# Designing a minibinder for an ADF-H domain-containing protein

The target was an ADF-H domain-containing protein from Chlorarachniophyceae.

Target sequence: MASGIKVDKGAFKTYDEDMKKKHNYKFLLFQLNKKMDKVVIVDQEKGDKKLNPSYDDFIKALCVEGQPRWGVLDYEAKKKDGSILNKLVMFSWCQDTAALRKKMLHGSTNNTVKSKLGIETCFHASSPADIEETVVMEKYGLETKTN

Starting binder sequence: DEEFLDKVVENFYKMLQYLKEKYPERFEGIVITKEKVKKGIKRVLKEDPGFTLEELYNFSSEDAYDSINKYPDGEIYIRTFLDFAKLINQ

A model of the two together, with the target as the first chain:
């Protein structure tokens, strides 16, 4: 089923060394390059932890009109028992209105990206509402204490 | 090549039939025939010059069935094939 498209070696190195190992990024964004023959990092500076980006900042950067993207987020949240959830979470952004070729190549490359990055949890979104933080929190059984 | 085109048509036809059987409500009212699928593939290749028959083959290969059945990753596949199914019924 794989499209034959690979994750760019430099993009993987940035993910593996700078995000996964060194924790320099709150998030990284990936997409097919212009030629649509490899997966590359885009807007790398936006996920820099020095910018203290929020979940909303991540969603705004991920959910670009007409451009399928993958996002990896270093998700940190407090569980009900007081422990800290720390988990790399993958997001797959693809609108129904995206061009058919982009949708096909994104869909057929999704498992390659997951496997290369070693991430099991993937949330799929065709609109930002599909991946509001409450949706993610519910998946992990997290409480919001706003009362 | 016409022989390769016919392989892609067959793969798409089988996949669309599979998905219609599995998700009948989502594919309600959609007519799937090899003639419609072939015309649809030709239309897609004509309308997007960067699109190749090889890309369509890869999307509809045997491995696609495993990807479709993996929740939640398979949803992108299902929606994309549904879009194609709607296109061939226009």
């Amino acid at each position: 089923m794989a499209s034959g498209i690979k994750v760019d070696k430099g993009a993987f190195k940035t993910y593996d060394e700078d995000m996964k190992k060194k924790h320099n990024y709150k998030f990284l964004l990936f997409q097919l390059n212009k030629k649509m023959d490899k997966v590359v990092i885009v807007d790398q500076e936006k996920g820099d932890k020095k910018l203290n980006p929020s979940y909303d900042d991540f969603i705004k950067a991920l959910c670009v009109e007409g451009q399928p993207r993958w996002g990896v987020l270093d998700y940190e949240a407090k569980k009900k028992d007081g422990s800290i959830l720390n988990k790399l979470v993958m997001f797959s952004w693809c609108q129904d209105t995206a061009a058919l070729r982009k949708k096909m190549l994104h869909g057929s490359t999704n498992n390659t990206v997951k496997s290369k990055l070693g991430i099991e949890t993937c949330f799929h979104a065709s609109s930002p509402a599909d991946i509001e933080e409450t949706v993610v929190m519910e998946k992990y059984g997290l409480e919001t204490k706003t009362n | 090549d016409e022989e390769f085109l016919d392989k892609v048509v067959e793969n798409f036809y089988k996949m669309l039939q599979y998905l219609k059987e599995k998700y009948p409500e989502r594919f309600e009212g959609i007519v799937i025939t090899k003639e419609k699928v072939k015309k649809g593939i030709k239309r897609v290749l004509k309308e997007d010059p960067g699109f190749t028959l090889e890309e369509l083959y890869n999307f509809s290969s045997e491995d696609a069935y495993d990807s479709i059945n993996k929740y939640p990753d398979g949803e992108i596949y299902i929606r994309t094939f549904l879009d194609f199914a709607k296109l061939i019924n226009q």

All structures and binding effects here are model predictions, and experiments might show otherwise.

## Trial 1: P72K/Y77F/R79K

The P72K/Y77F/R79K variant's predicted affinity rose above that of the starting design. All three changes lay in binder helix 5. K79 traded arginine's hydrogen bond to target S126 for a salt bridge with target D96. F77 kept tyrosine's contact with target G107 but left M1 and S108, while K72 still touched target H124 and brought a like charge near K139. The new salt bridge may have helped, but no change was tested alone. This variant became the template, the best design so far and the basis for further changes.

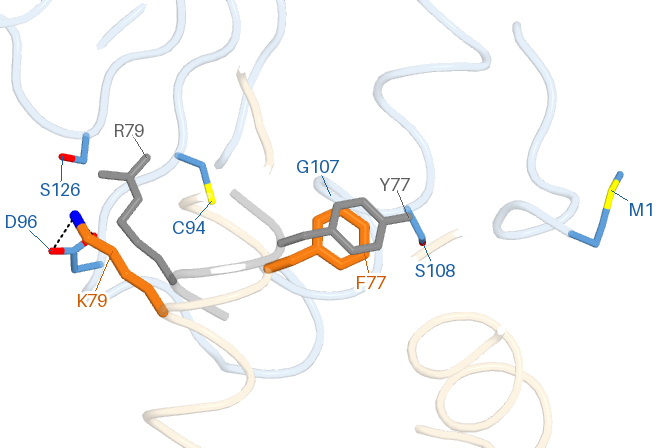
Y77F and R79K near target D96, G107 and S126, with old side chains in gray, new ones in orange and target residues in blue. The close-ups each come from a single predicted structure, whose polar contacts are dashed; the description keeps to bonds found in a majority of the models.

## Trial 2: D73Y

The D73Y variant was expected to bind more tightly than the template. In helix 5, the aspartate had made hydrogen bonds to target N110 and, through backbone, H124. Tyrosine lay against both, reached target S92, K114 and C122, and hydrogen-bonded to N111. A large ring with a polar tip probably filled this partly polar surface better than a short carboxylate. D73Y was carried forward.

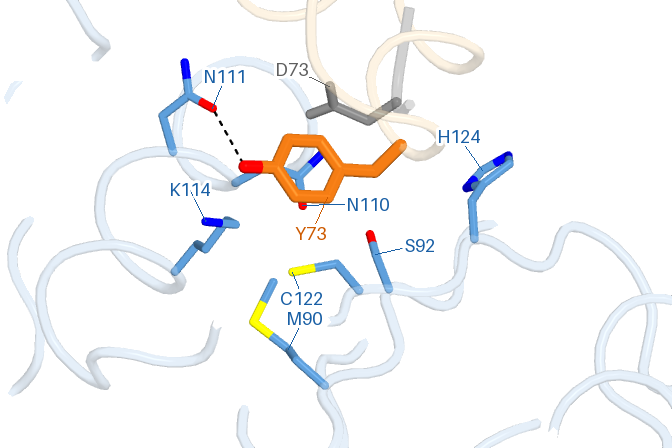
D73Y among target S92, N110, N111, K114, C122 and H124.

## Trial 3: V44H

With V44H, predicted binding dropped sharply. The valine, in helix 2, had rested against target L100, and the variant could not be placed reliably on the target. A larger, polar ring may have suited this hydrophobic contact poorly. The template kept V44.

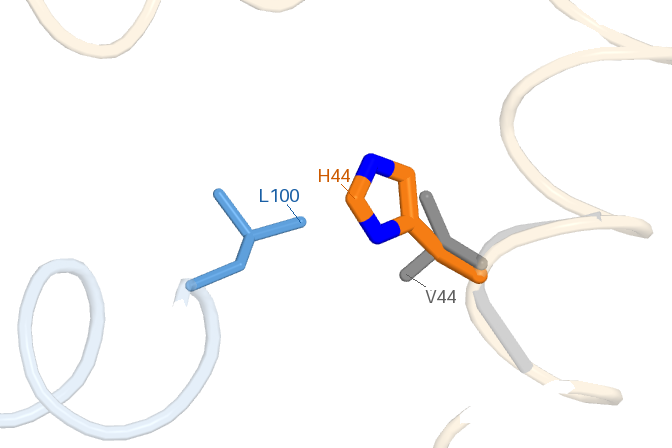
V44H beside target L100, with the variant laid onto the template's pose.

## Trial 4: S61V

The S61V variant's computed affinity sank far below the template's. The serine, in the loop between helices 3 and 4, had touched target M1 and hydrogen-bonded to its backbone. Valine, which has no hydroxyl, made no lasting contact, and binder D63 also lost its hydrogen bond to target N111. The change was discarded.

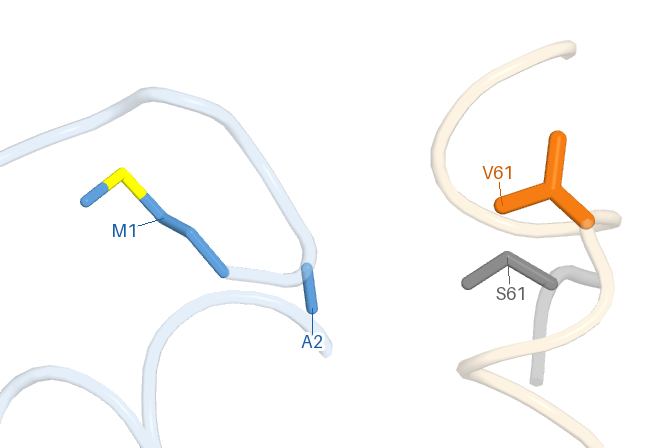
S61V near target M1 and A2.

## Trial 5: S61Q

The S61Q variant was expected to bind much less tightly than the template. Glutamine can form hydrogen bonds, yet it too failed to hold target M1, and binder N58 and D63 came away from target A2. Polarity alone seemed insufficient: the position probably needed serine's short reach as well. S61 stayed.

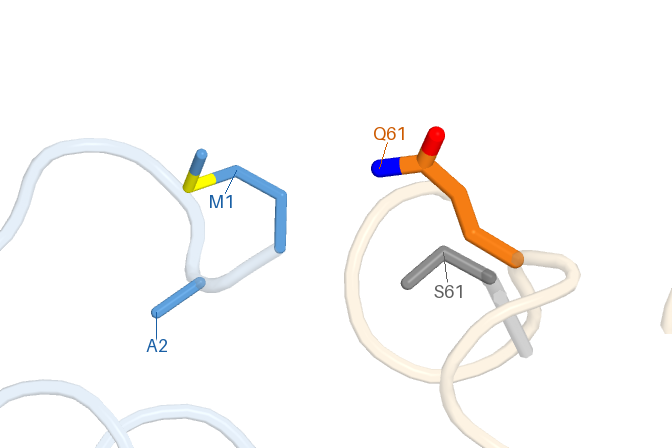
S61Q near target M1 and A2.

## Trial 6: F59Q/D63F/K79S

Given F59Q/D63F/K79S, modelled binding fell steeply, and no dependable complex emerged. The changes removed the helix 3 ring that met target M104, the helix 4 carboxylate that bonded to target N111, and the helix 5 amine that paired with target D96. Any of these losses could have mattered, and none of the changes was kept.

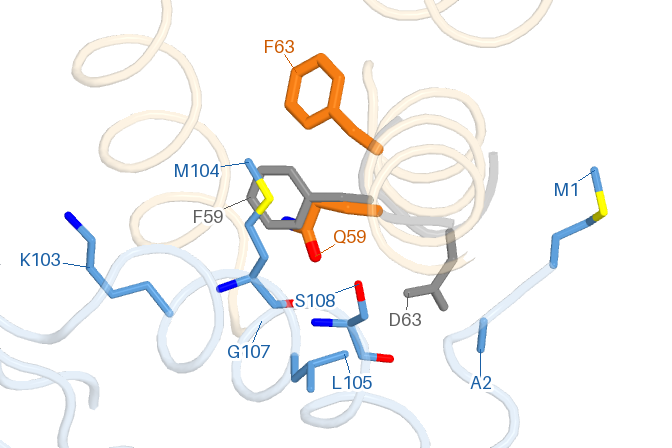
D63F and F59Q near target M1, A2, M104 and S108, with the variant laid onto the template's pose.

## Trial 7: F59T

The F59T variant's predicted affinity fell well below the template's. Where phenylalanine had sat against target M104, threonine only grazed M104, L105 and S108. Binder L56 also left M104, and the hydrogen bonds from binder S61 and D63 disappeared. The large nonpolar ring probably supported this whole stretch of the interface, and it was retained.

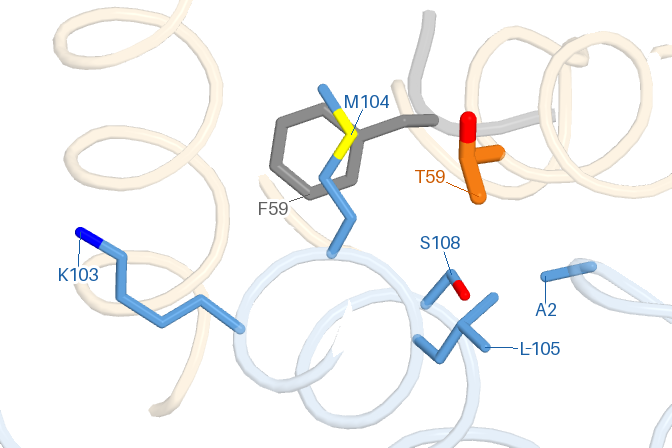
F59T near target M104, L105 and S108.

## Trial 8: D63K

The D63K variant was expected to bind far more weakly than the template. Aspartate had touched target A2 and accepted a hydrogen bond from N111, whereas lysine merely brushed target M1. Binder S61 and S67 lost their hydrogen bonds too. A long, positive side chain apparently could not stand in for a compact acceptor, and the template was unchanged.

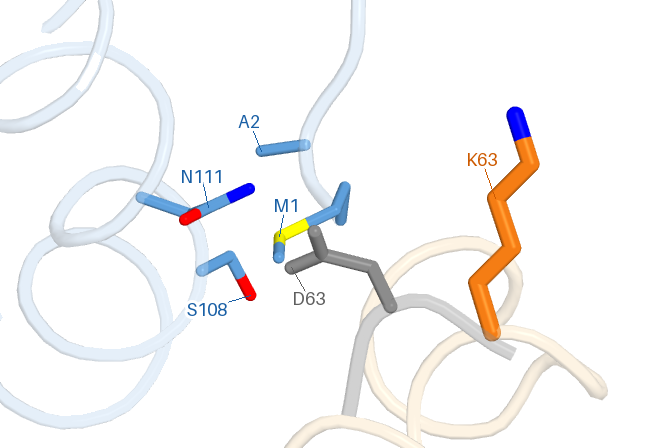
D63K near target M1, A2 and N111.

## Trial 9: D63A

With D63A, predicted binding dropped, though less severely than with lysine. Alanine made no persistent target contact. Binder S67 again lost its bond to target N111, and binder Y71 and Y73 left target K114. Removing the carboxylate thus seemed costly even without added bulk or positive charge. D63 was kept.

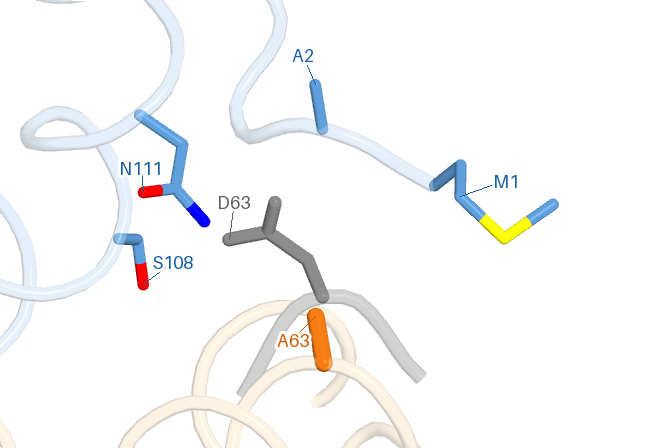
D63A near target M1, A2 and N111.

## Trial 10: D48A/E55D/E75Q

The D48A/E55D/E75Q variant's computed affinity sank far below the template's, and the binder shifted on the target. In helix 3, D55 still touched target L105 but lacked glutamate's salt bridge to R101, perhaps because it was shorter. In helix 5, Q75 lost the contact with target H124, while loop residue 48 only skimmed target R101 before and after. The effects could not be separated, and the set was discarded.

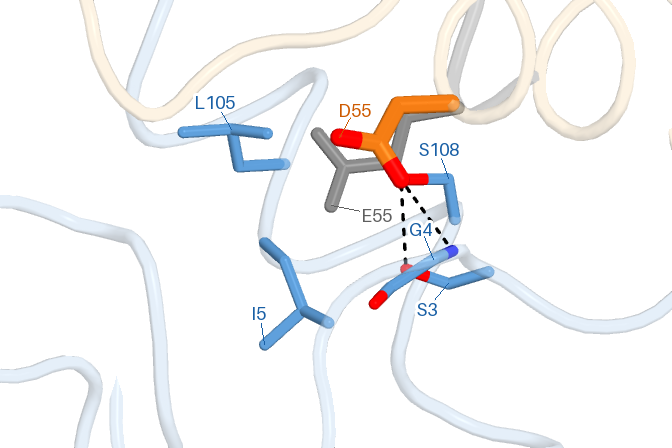
E55D near target S3, L105 and S108, with the template laid onto the new pose.

## Trial 11: F59I/D66T/I76W

The F59I/D66T/I76W variant was expected to bind much less tightly than the template. I59 still met target M104 and added L105 and S108, while T66 in helix 4 lost a faint contact with target N111. In helix 5, I76 had fitted against target C94, K103, H106 and G107. Tryptophan kept C94 but turned toward H124, A125 and S126, hydrogen-bonding to H124. Binder F51 and L56 lost hydrophobic contacts, which may have outweighed the gains. No single change could be blamed, and none was kept.

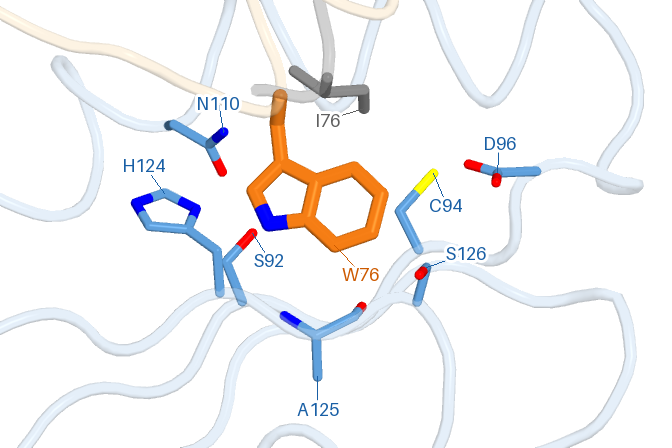
I76W near target C94, H124, A125 and S126.

## Trial 12: D48A

Given D48A alone, modelled binding fell sharply, and the binder's placement became uncertain. The aspartate's slight contact with target R101 did not explain so large an effect, though it may have shaped its loop or contributed a favorable charge. This change alone could have accounted for the result of trial 10. D48 stayed.

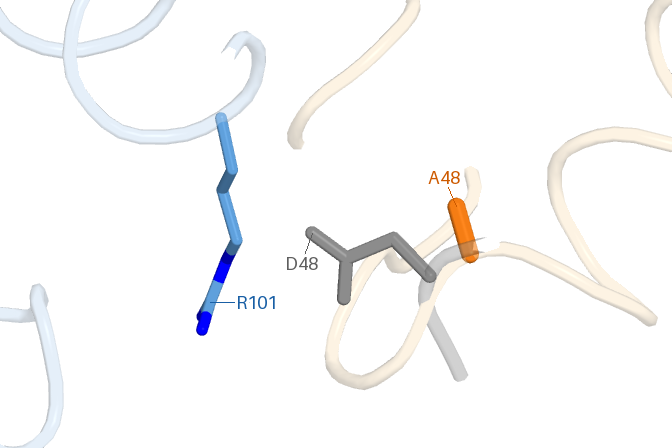
D48A near target R101.

## Trial 13: F51M

The F51M variant's predicted affinity rose above the template's. In the loop before helix 3, methionine touched target L100, R101 and M104 just as phenylalanine had, while binder F12 lost its contact with M104. The contacts offered no clear reason for the gain, although a flexible nonpolar chain may have fitted the patch more closely. F51M joined the template.

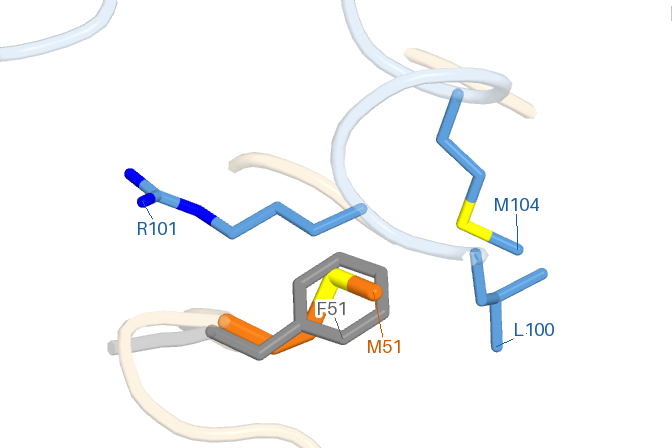
F51M against target L100, R101 and M104.

## Trial 14: E55P

The E55P variant was expected to bind far less tightly than the template, and it had no reliable position on the target. Proline removed the charge that paired with target R101 and the side chain that reached L105. Lacking a backbone NH, it may also have distorted helix 3. E55 was retained.

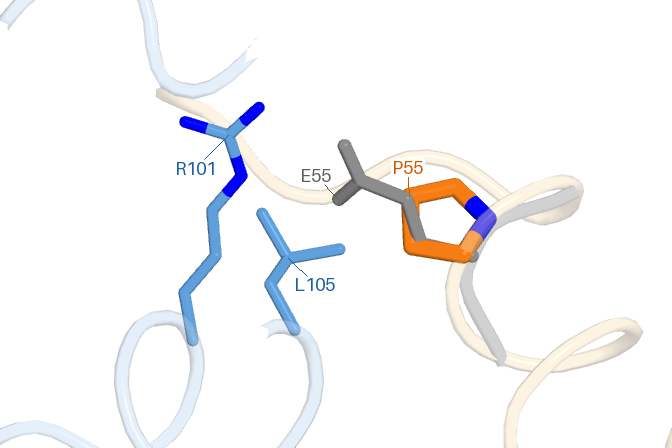
E55P near target R101 and L105, with the variant laid onto the template's pose.

## Trial 15: Y71L

With Y71L, predicted binding dropped steeply. The tyrosine, in the loop before helix 5, had lain against target K114, but leucine found no stable partner. Binder M51 also left target L100 and M104, despite new contacts nearby from binder F12 and D48. The ring may have helped to orient the whole binder, and it was kept.

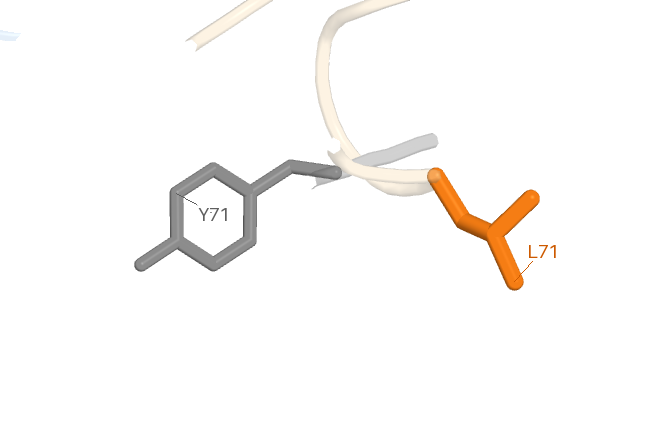
Y71L, with the template laid onto the new pose and no target residue close enough to draw.

## Trial 16: M51D/E55K/D63E

The M51D/E55K/D63E variant's computed affinity sank far below the template's, with no trustworthy complex to inspect. The changes put a charge at the position facing target L100 and M104, reversed the charge facing target R101, and lengthened the side chain bonded to target N111. Each was a plausible cause, but none was isolated. The set was discarded.

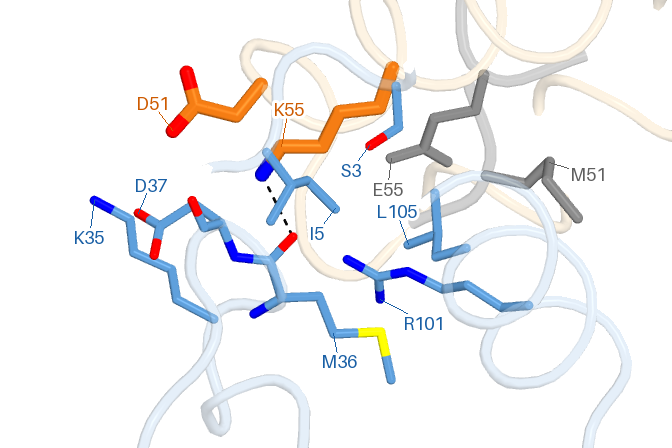
E55K and M51D, with target residues including R101 and L105.

## Trial 17: D63Y

The D63Y variant was expected to bind much more weakly than the template, and its docking was unresolved. Like lysine and alanine, tyrosine removed the carboxylate that bonded to target N111, and its ring may have crowded the space beside target A2. D63 remained.

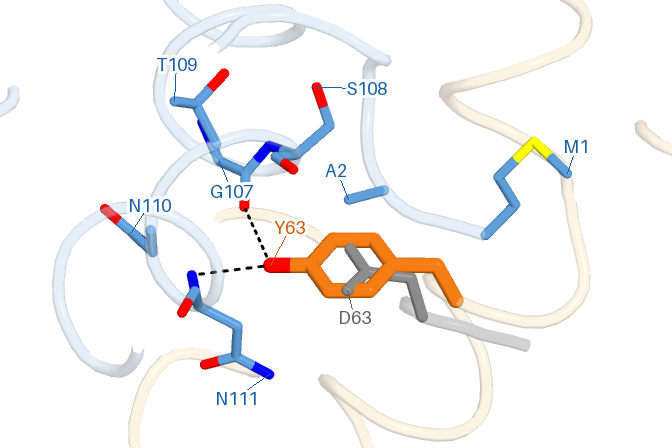
D63Y near target M1, A2, S108 and N111.

## The final design

The best design came from trial 13 and carried F51M/P72K/D73Y/Y77F/R79K. It was predicted to bind far better than the starting design, with a confidently modelled interface.

Final binder sequence: DEEFLDKVVENFYKMLQYLKEKYPERFEGIVITKEKVKKGIKRVLKEDPGMTLEELYNFSSEDAYDSINKYKYGEIFIKTFLDFAKLINQ

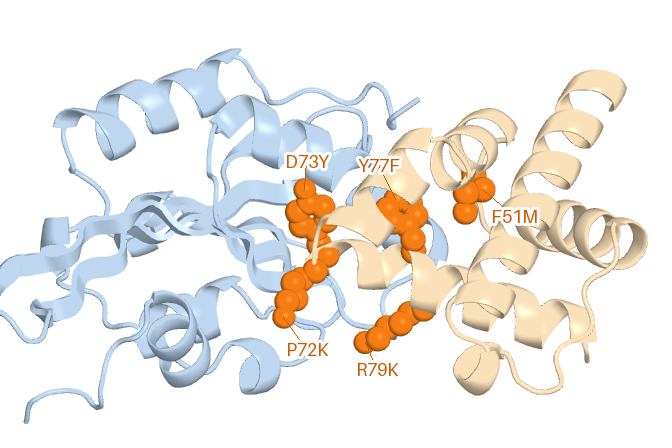
The final complex, with the target in pale blue, the binder in pale orange and side chains that differ from the start as orange spheres.

## What this target wants from a binder

The predictions favored nonpolar cover for target L100 and M104, supplied by binder V44, M51, L56 and F59, with T80 alongside. Methionine outdid phenylalanine at position 51. Along helix 5, they favored tyrosine at 73, spanning the target surface from S92 to H124, with Y71 nearby against target K114 and I76 seated by target C94 and G107.

Around these contacts, the models favored short hydrogen-bonding side chains: binder S61 for the backbone of target M1, and D63, supported by D66 and S67, for target N111. Complementary charges paired binder E55 with target R101, K79 with target D96, and D83 with target K103, although none of these salt bridges was cleanly tested alone.

The predictions argued against polar replacements at binder positions 44 and 59, proline at 55, leucine at 71, and every substitution tried at 61 and 63. They also favored keeping D48, whose importance was much greater than its modest contacts suggested.